Interviewer: The target is a proteasome alpha-type subunit domain-containing protein from Apansporoblastina, possibly just one domain of it: MFLDPEKSLNLFSSKGKLTQCDNALKAALNSALSLGCSSNDGAVIMSCKSLSSLVDKKNYHKVFQVCPSIGVTYSGLQPDFRAQLVVAQRICQDYFDVYWRFPYLDVFINEFCLSVQEFSQKGGLRPFGTFLIFCGETKNGPCCYQMDPSGSFKQVELVTAGKNYEEAIKFLEKRRENLDDNIVNGVNVLKEFEGR

The starting binder is this nanobody: QVQLQESGGGLVQAGGSLRLSCAASGRTDSLKAMGWFRQAPGKEREFVTAIRFPGGRKNYADSVKGRFTISRDNAKNTAYLQMNSLKPEDTAVYYCAGREESKGLGEPPDIYWGQGTQVTVSS

Computed backbone of the complex, before any changes:
Amino acid sequence: MFLDPEKSLNLFSSKGKLTQCDNALKAALNSALSLGCSSNDGAVIMSCKSLSSLVDKKNYHKVFQVCPSIGVTYSGLQPDFRAQLVVAQRICQDYFDVYWRFPYLDVFINEFCLSVQEFSQKGGLRPFGTFLIFCGETKNGPCCYQMDPSGSFKQVELVTAGKNYEEAIKFLEKRRENLDDNIVNGVNVLKEFEGR
Amino acid sequence: QVQLQESGGGLVQAGGSLRLSCAASGRTDSLKAMGWFRQAPGKEREFVTAIRFPGGRKNYADSVKGRFTISRDNAKNTAYLQMNSLKPEDTAVYYCAGREESKGLGEPPDIYWGQGTQVTVSS
């Protein structure tokens, strides 16, 4: 049986798109809202599934530790994210095994994106249905990175993903300031779009 | 508990050689790697080299590659640092470190430190 190009995981369509990565992105954007924001004094990531207590900051809802210096949140499929988290944590652990320190975020991102790209490019594999938002430190200070299902990544000062992400980013663009303001405004955005 | 004792530090002329030793004692079977760090006055402690016990894999900081060699005597639980072609920039307190297995993914392992030994390279 011949594969329909639009159903293949890694084939370009007649329109020059990688169709399965587009489908994975759609799945991620239909899930709970997540955001990341950075400034000179810090970076923060947040997620919307249940923000009942931001005073207890040990674990933001859907926010996970990759290593002590790198956090991640996501929008999209939870099982896919859990698989990616293990890979991310392993990368950081393998780095520590060699250098006796955890990697800067930009170093980590370059290694991690290879694992994501492998799934988007192999025939017979589907891409992960997640949009990832990382925060941590680089040599040049705190930052955030986004990563889509294809493994394409970008350093960002502000990003939103999930339901209502376009309205959320418009709200936050006008109000981005220092870390404390970014935290307050991020919480307000998540509360505003909760339950939509 | 693991205890680490360094020896072999001292004063040496530029271009010279020196060999440091680090003897591990106590619960040494919990160690998975040993290494060397150094700290010059007014600077942060920096990684120099390490050896992993499984497989014997060695790693070196770029500043010492080709001049320093780490080795291990498994029977004596001792790591060695052979330092050749020494430069005044190598002047520092050298610390031995021992590392256990990680407690979990994304968690730092326990690290044990020696008290340090002074290496001074004169021009």

How does it sit?

Designer: All structures and outcomes here are computed predictions, with nothing measured in an assay. Numbering is sequential along each chain. The nanobody surrounds the target's loop residue Trp100 with Ala33, Phe37, Phe47, Ala50, Ala97, Arg99 and Ile111. Its CDR3 loop also follows the neighbouring target helix, touching Gln89, Gln93, Phe96 and Asp97.

Interviewer: Is binding gained or reduced with S102R+P109F?

Designer: Greatly reduced, by prediction. In the starting CDR3, Ser102 hydrogen-bonds to target Gln93 and Pro109 rests against target Phe96. The variant has no reliable pose. Both replacements are bulky and may crowd the interface, but neither can be singled out.

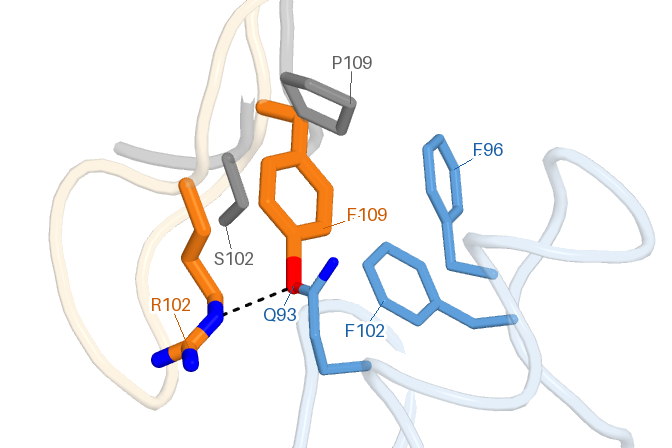
P109F and S102R near target Gln93, Phe96 and Phe102, with old side chains gray, new ones orange and target residues blue. Dashes in these pictures mark polar contacts in a single prediction; some don't hold up in repeat predictions, and the text doesn't count them.

Interviewer: Would you expect K32R+R99H+P108A to destabilise the complex?

Designer: No, it is likely stabilised, and this becomes the baseline. In CDR1, Lys32 had no steady contact, whereas Arg32 forms salt bridges with target Asp94 and Asp97, despite the like charge of target Arg90 nearby. Binder Arg52 now joins both aspartates too. His99 gives up arginine's bonds to target Asp97 but keeps its packing, and Ala108 still touches target Phe102. Better charge pairing may explain the gain.

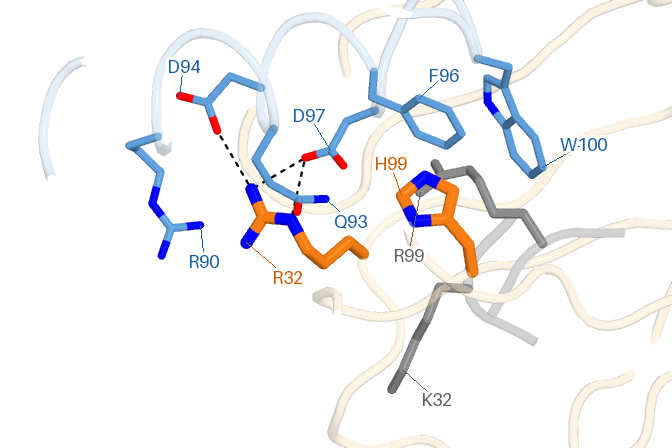
R99H and K32R with target Arg90, Asp94, Phe96, Asp97 and Trp100.

Interviewer: Is A50G+L105N likely to harm binding?

Designer: No, it is likely beneficial, and both swaps carry forward. Ala50 in CDR2 lay against target Trp100, and Leu105 in CDR3 against target Gln89. Their smaller replacements only graze those residues, so the contacts don't explain the improvement.

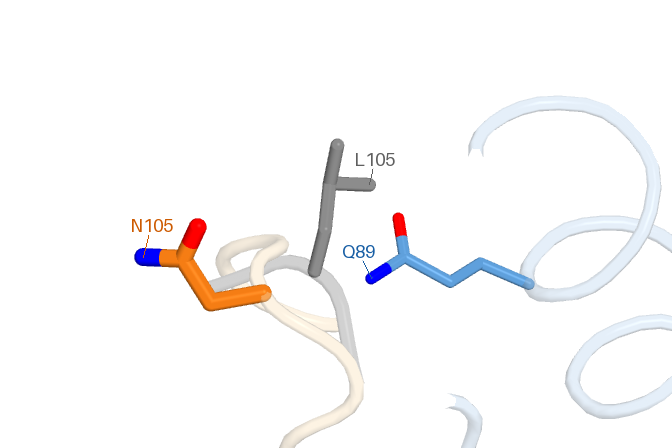
L105N beside target Gln89.

Interviewer: Tell me whether R32E+G35V+N59Q affects binding.

Designer: It seems to: predicted binding weakens sharply and the pose changes. Glu32 leaves the target's aspartates for target Arg101, Val35 finds no steady contact, and Gln59 shifts from target Val98 and Tyr99 to Trp100. An acid facing an acidic patch is a plausible cause, though the other swaps may contribute.

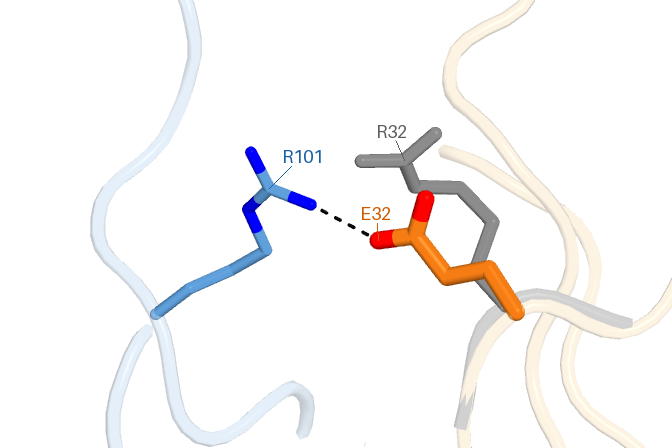
R32E and target Arg101, with the two binders superimposed.

Interviewer: Does R32K+G35A gain or reduce binding?

Designer: Neither; it's predicted to be about unchanged, so the baseline stays. Lys32 keeps the salt bridge to target Asp97 but loses Asp94, while Ala35 touches target Trp100 more than glycine did. Conserving the positive charge and adding only a methyl group appears tolerable.

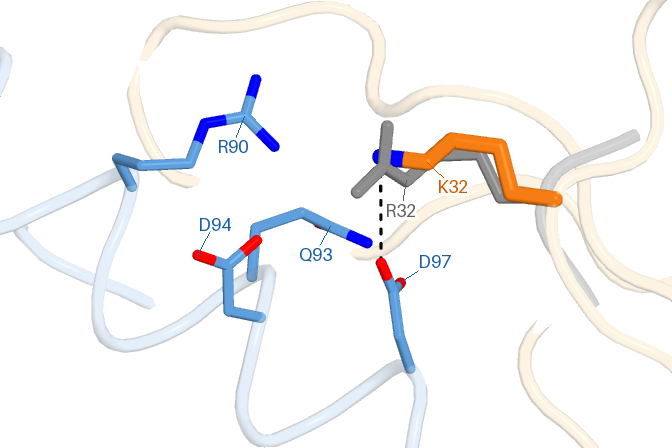
R32K with target Arg90, Gln93, Asp94 and Asp97.

Interviewer: Would you expect S102A+G106A+E107D to make the complex less stable?

Designer: No, it is likely more stable, and this is the new baseline. Within CDR3, Ala106 packs against the target's strand residue Gln65, replacing glycine's backbone hydrogen bond. The backbones of Asp107 and Asn105 now bond to target Gln93, and Asn105 settles against target Gln89. Ala102, like serine, hardly reaches the target. The loop may be better seated, but the credit is shared.

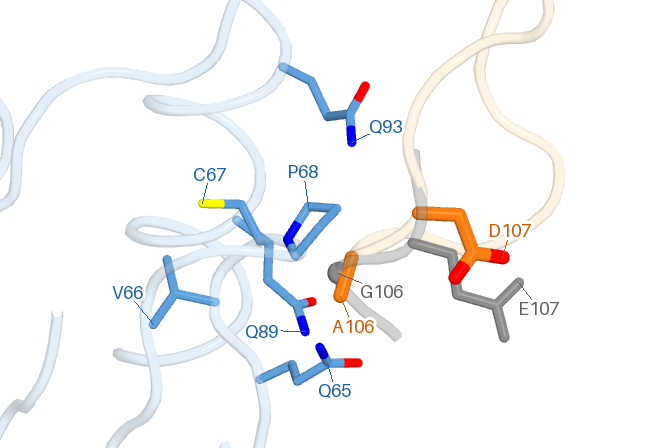
G106A and E107D with target Gln65, Pro68, Gln89 and Gln93.

Interviewer: Is H99R+A102S+A106G likely to be harmful?

Designer: Yes, likely very harmful. Arg99 regains its bonds to target Asp97, Ser102 touches target Gln93, and Gly106 recovers its backbone bond to target Gln65. However, binder Arg32 loses its salt bridge to Asp97, and binder Arg52 its bridge to Asp94. Arg99 may compete with them for the acidic patch.

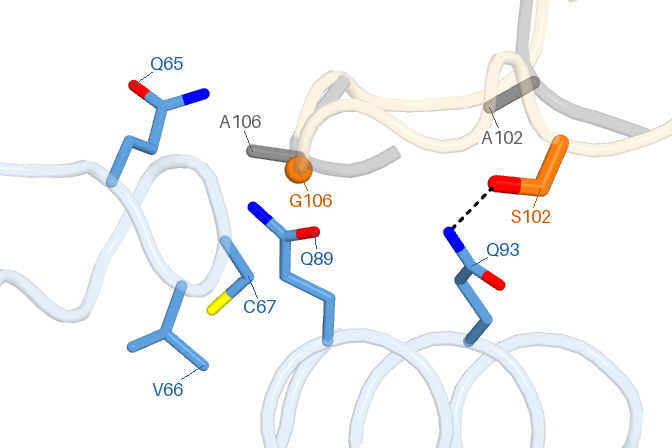
A106G and A102S with target Gln65, Gln89 and Gln93.

Interviewer: Tell me whether R57L+A108W changes how the nanobody binds.

Designer: It seems to: modelled binding is far weaker. Leu57 in CDR2 still touches target Val98 but cannot make arginine's hydrogen bond to Tyr99. Trp108 spreads from target Phe102 across Val66, Cys67, Pro68, Gln89 and Gln93, while binder Asn105 and Ala106 lose their contacts. The large ring may displace its own loop.

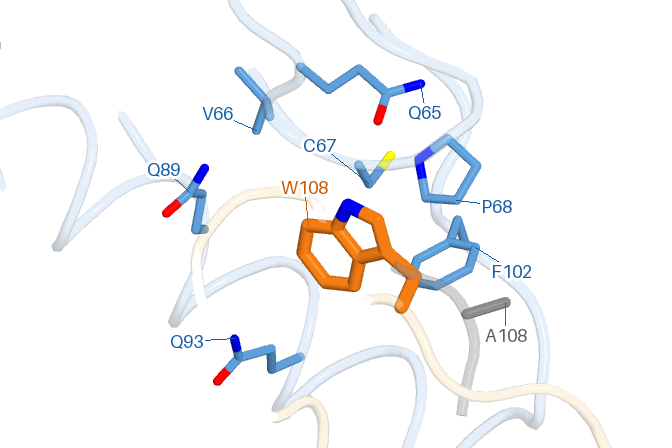
A108W with target Val66, Cys67, Pro68, Gln89, Gln93 and Phe102.

Interviewer: Is binding gained or reduced with H99K+A106G+D107G?

Designer: Reduced, the prediction says. Lys99 adds bonds to target Asp97 and Gln93, and Gly107 keeps the backbone bond to Gln93. But Gly106 only skims target Gln65, binder Asn105 lets go, and binder Ala33 leaves target Trp100. Adjacent glycines may make the loop too flexible.

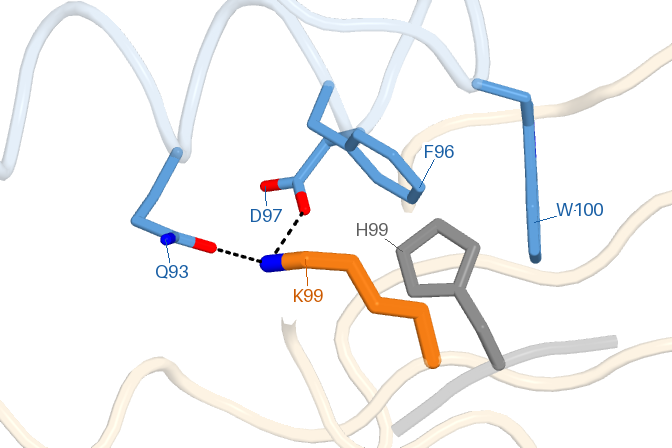
H99K with target Gln93, Phe96, Asp97 and Trp100.

Interviewer: Would you expect R32H+I111L to destabilise the complex?

Designer: Yes, it is likely destabilised. His32, shorter and mostly uncharged, loses the salt bridge to target Asp97, and binder Arg52 loses target Asp94. Leu111 touches target Trp100 as isoleucine did. That points toward lost charge pairing, without clearing the leucine.

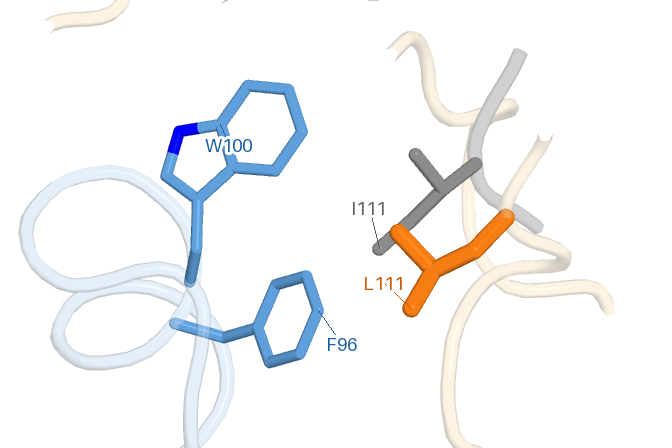
I111L beside target Phe96 and Trp100.

Interviewer: Is M34I+D107L likely to hurt binding?

Designer: Yes, it likely does. Binder position 34 scarcely meets target Trp100 either way. Leu107 keeps its backbone bond and adds packing against target Gln65, Cys67, Pro68 and Gln89, yet binder Asn105 and Ala106 lose their hold. The hydrophobic side chain may simply take its neighbours' place.

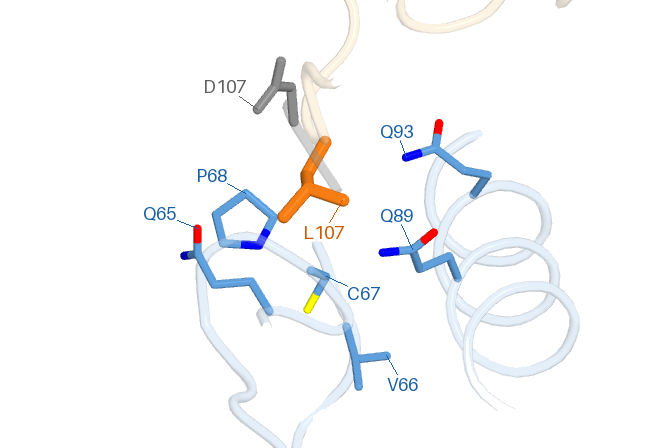
D107L with target Gln65, Cys67, Pro68, Gln89 and Gln93.

Interviewer: Tell me whether G98V+P109L has any effect.

Designer: It seems to: computed binding weakens greatly. Binder Val98, like glycine, only brushes target Trp100, and Leu109 keeps proline's contacts with target Phe96 and Phe102. Elsewhere, binder Asn105 and Asn59 lose contacts. Glycine and proline have unusual backbone preferences, so replacing them may distort CDR3.

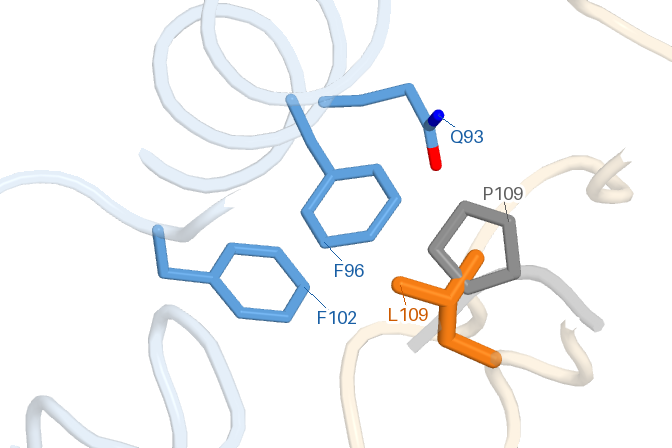
P109L with target Gln93, Phe96 and Phe102.

Interviewer: Does binding rise or fall with N105L+A108P?

Designer: Neither; the prediction is about level, and the baseline stands. Leu105 keeps the contact with target Gln89 and adds Arg90. The bond to target Gln93 survives, since it uses the binder's backbone. Pro108 touches target Pro68 instead of Phe102.

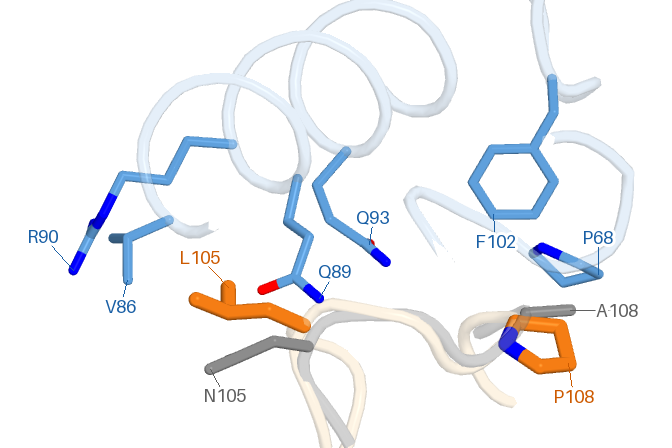
N105L and A108P with target Pro68, Gln89, Arg90, Gln93 and Phe102.

Interviewer: Would you expect G50L+R52V+R57S to destabilise the complex?

Designer: Yes, likely severely, and no dependable pose emerges. These CDR2 swaps remove Arg52's salt bridges to target Asp94 and Asp97 and Arg57's hydrogen bond to target Tyr99. They also put bulk beside target Trp100, where glycine left room. Any of these could matter.

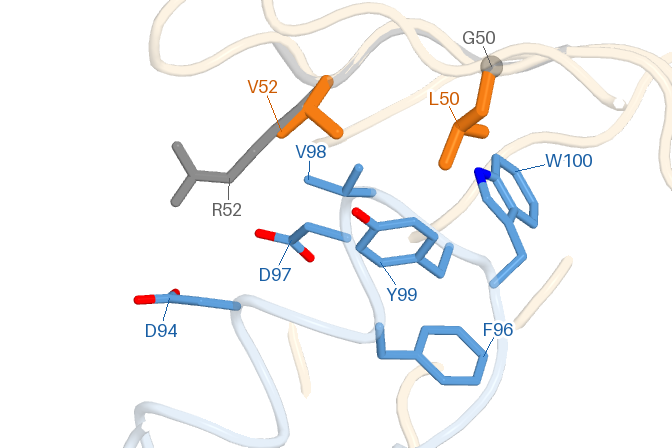
R52V and G50L, superimposed on the baseline pose, with target Asp94, Asp97, Val98 and Trp100.

Interviewer: Is R57I+N105L+D107E likely to be harmful?

Designer: No, likely neutral, so the baseline is kept. Ile57 retains packing on target Val98 without the bond to Tyr99, suggesting that bond is dispensable. Leu105 again reaches target Arg90, and both it and Glu107 preserve their backbone bonds to target Gln93.

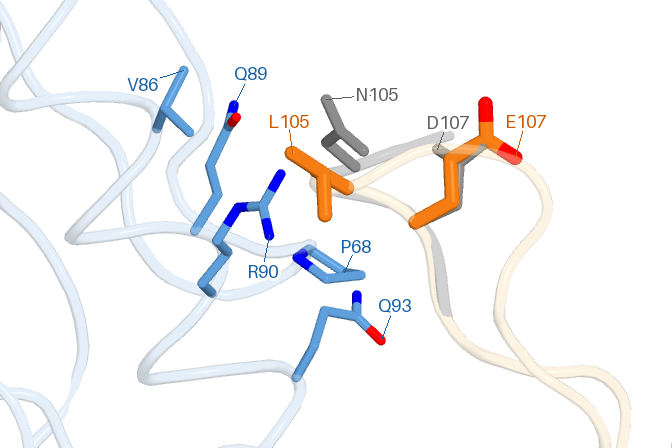
N105L and D107E with target Pro68, Gln89, Arg90 and Gln93.

Interviewer: Tell me whether M34H+G35R+N105Y affects binding.

Designer: It seems to: predicted binding is much weaker, with no trustworthy pose. Binder Met34 and Gly35 lay at the edge of target Trp100, and Asn105 against target Gln89. Position 34 usually points into a nanobody's core, so histidine may disturb the fold, while arginine and tyrosine may crowd the interface.

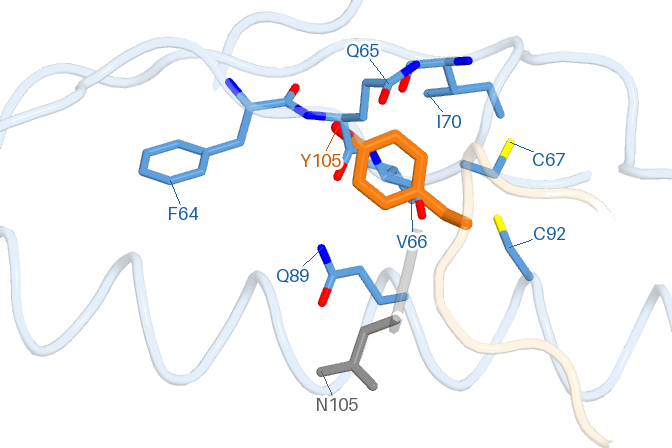
N105Y, superimposed on the baseline pose, with target Gln65, Val66, Cys67 and Gln89.

Interviewer: Is binding gained or reduced with R57W+A102Y+A106D?

Designer: Heavily reduced, as modelled. Trp57 loses arginine's contacts with target Val98 and Tyr99, and Asp106 hardly meets target Gln65. Tyr102 reaches target Cys67, Pro68 and Phe102 and bonds to Gln93 through its backbone, but binder Asn105 and Asp107 lose their own bonds there. Again, bulk appears to rearrange CDR3.

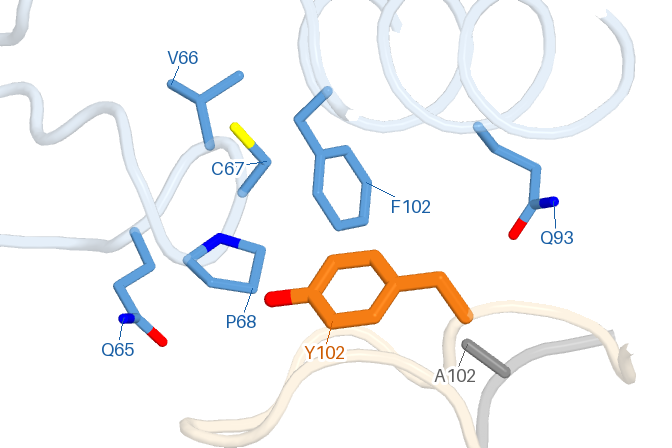
A102Y with target Cys67, Pro68, Gln93 and Phe102.

Interviewer: Which design comes out best overall?

Designer: The one carrying K32R+A50G+R99H+S102A+L105N+G106A+E107D+P108A. It has a confidently modelled interface and is predicted to bind far better than the start: QVQLQESGGGLVQAGGSLRLSCAASGRTDSLRAMGWFRQAPGKEREFVTGIRFPGGRKNYADSVKGRFTISRDNAKNTAYLQMNSLKPEDTAVYYCAGHEEAKGNADAPDIYWGQGTQVTVSS

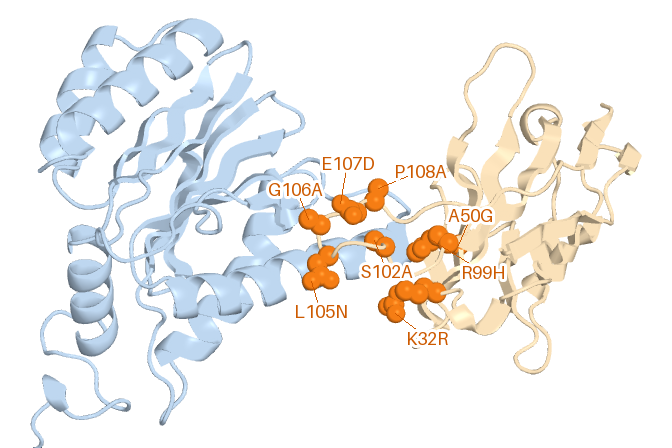
The whole final complex, with the target pale blue, the binder pale orange and side chains that differ from the start as orange spheres.

Interviewer: What does this target want from a binder?

Designer: The predictions favor enclosing target Trp100 with binder Ala33, Phe37, Phe47, Ala97, His99 and Ile111, with small residues nearby at 35 and 50. They favor positive side chains at binder positions 32 and 52, facing target Asp94 and Asp97, and histidine over arginine or lysine at 99. Binder Asn59 and either arginine or isoleucine at 57 cover target Val98.

In CDR3, they favor alanine at 102 and 106, alanine or proline at 108, and Pro109 against target Phe96 and Phe102. Asparagine or leucine at 105 and an acidic residue at 107 go with backbone bonds to target Gln93.

Since swaps come in groups, these preferences are inferences. The predictions argue against removing the positive charges facing the aspartates, replacing binder Gly98 and Pro109, or adding aromatic bulk to CDR3, where new contacts can cost the loop those it already has.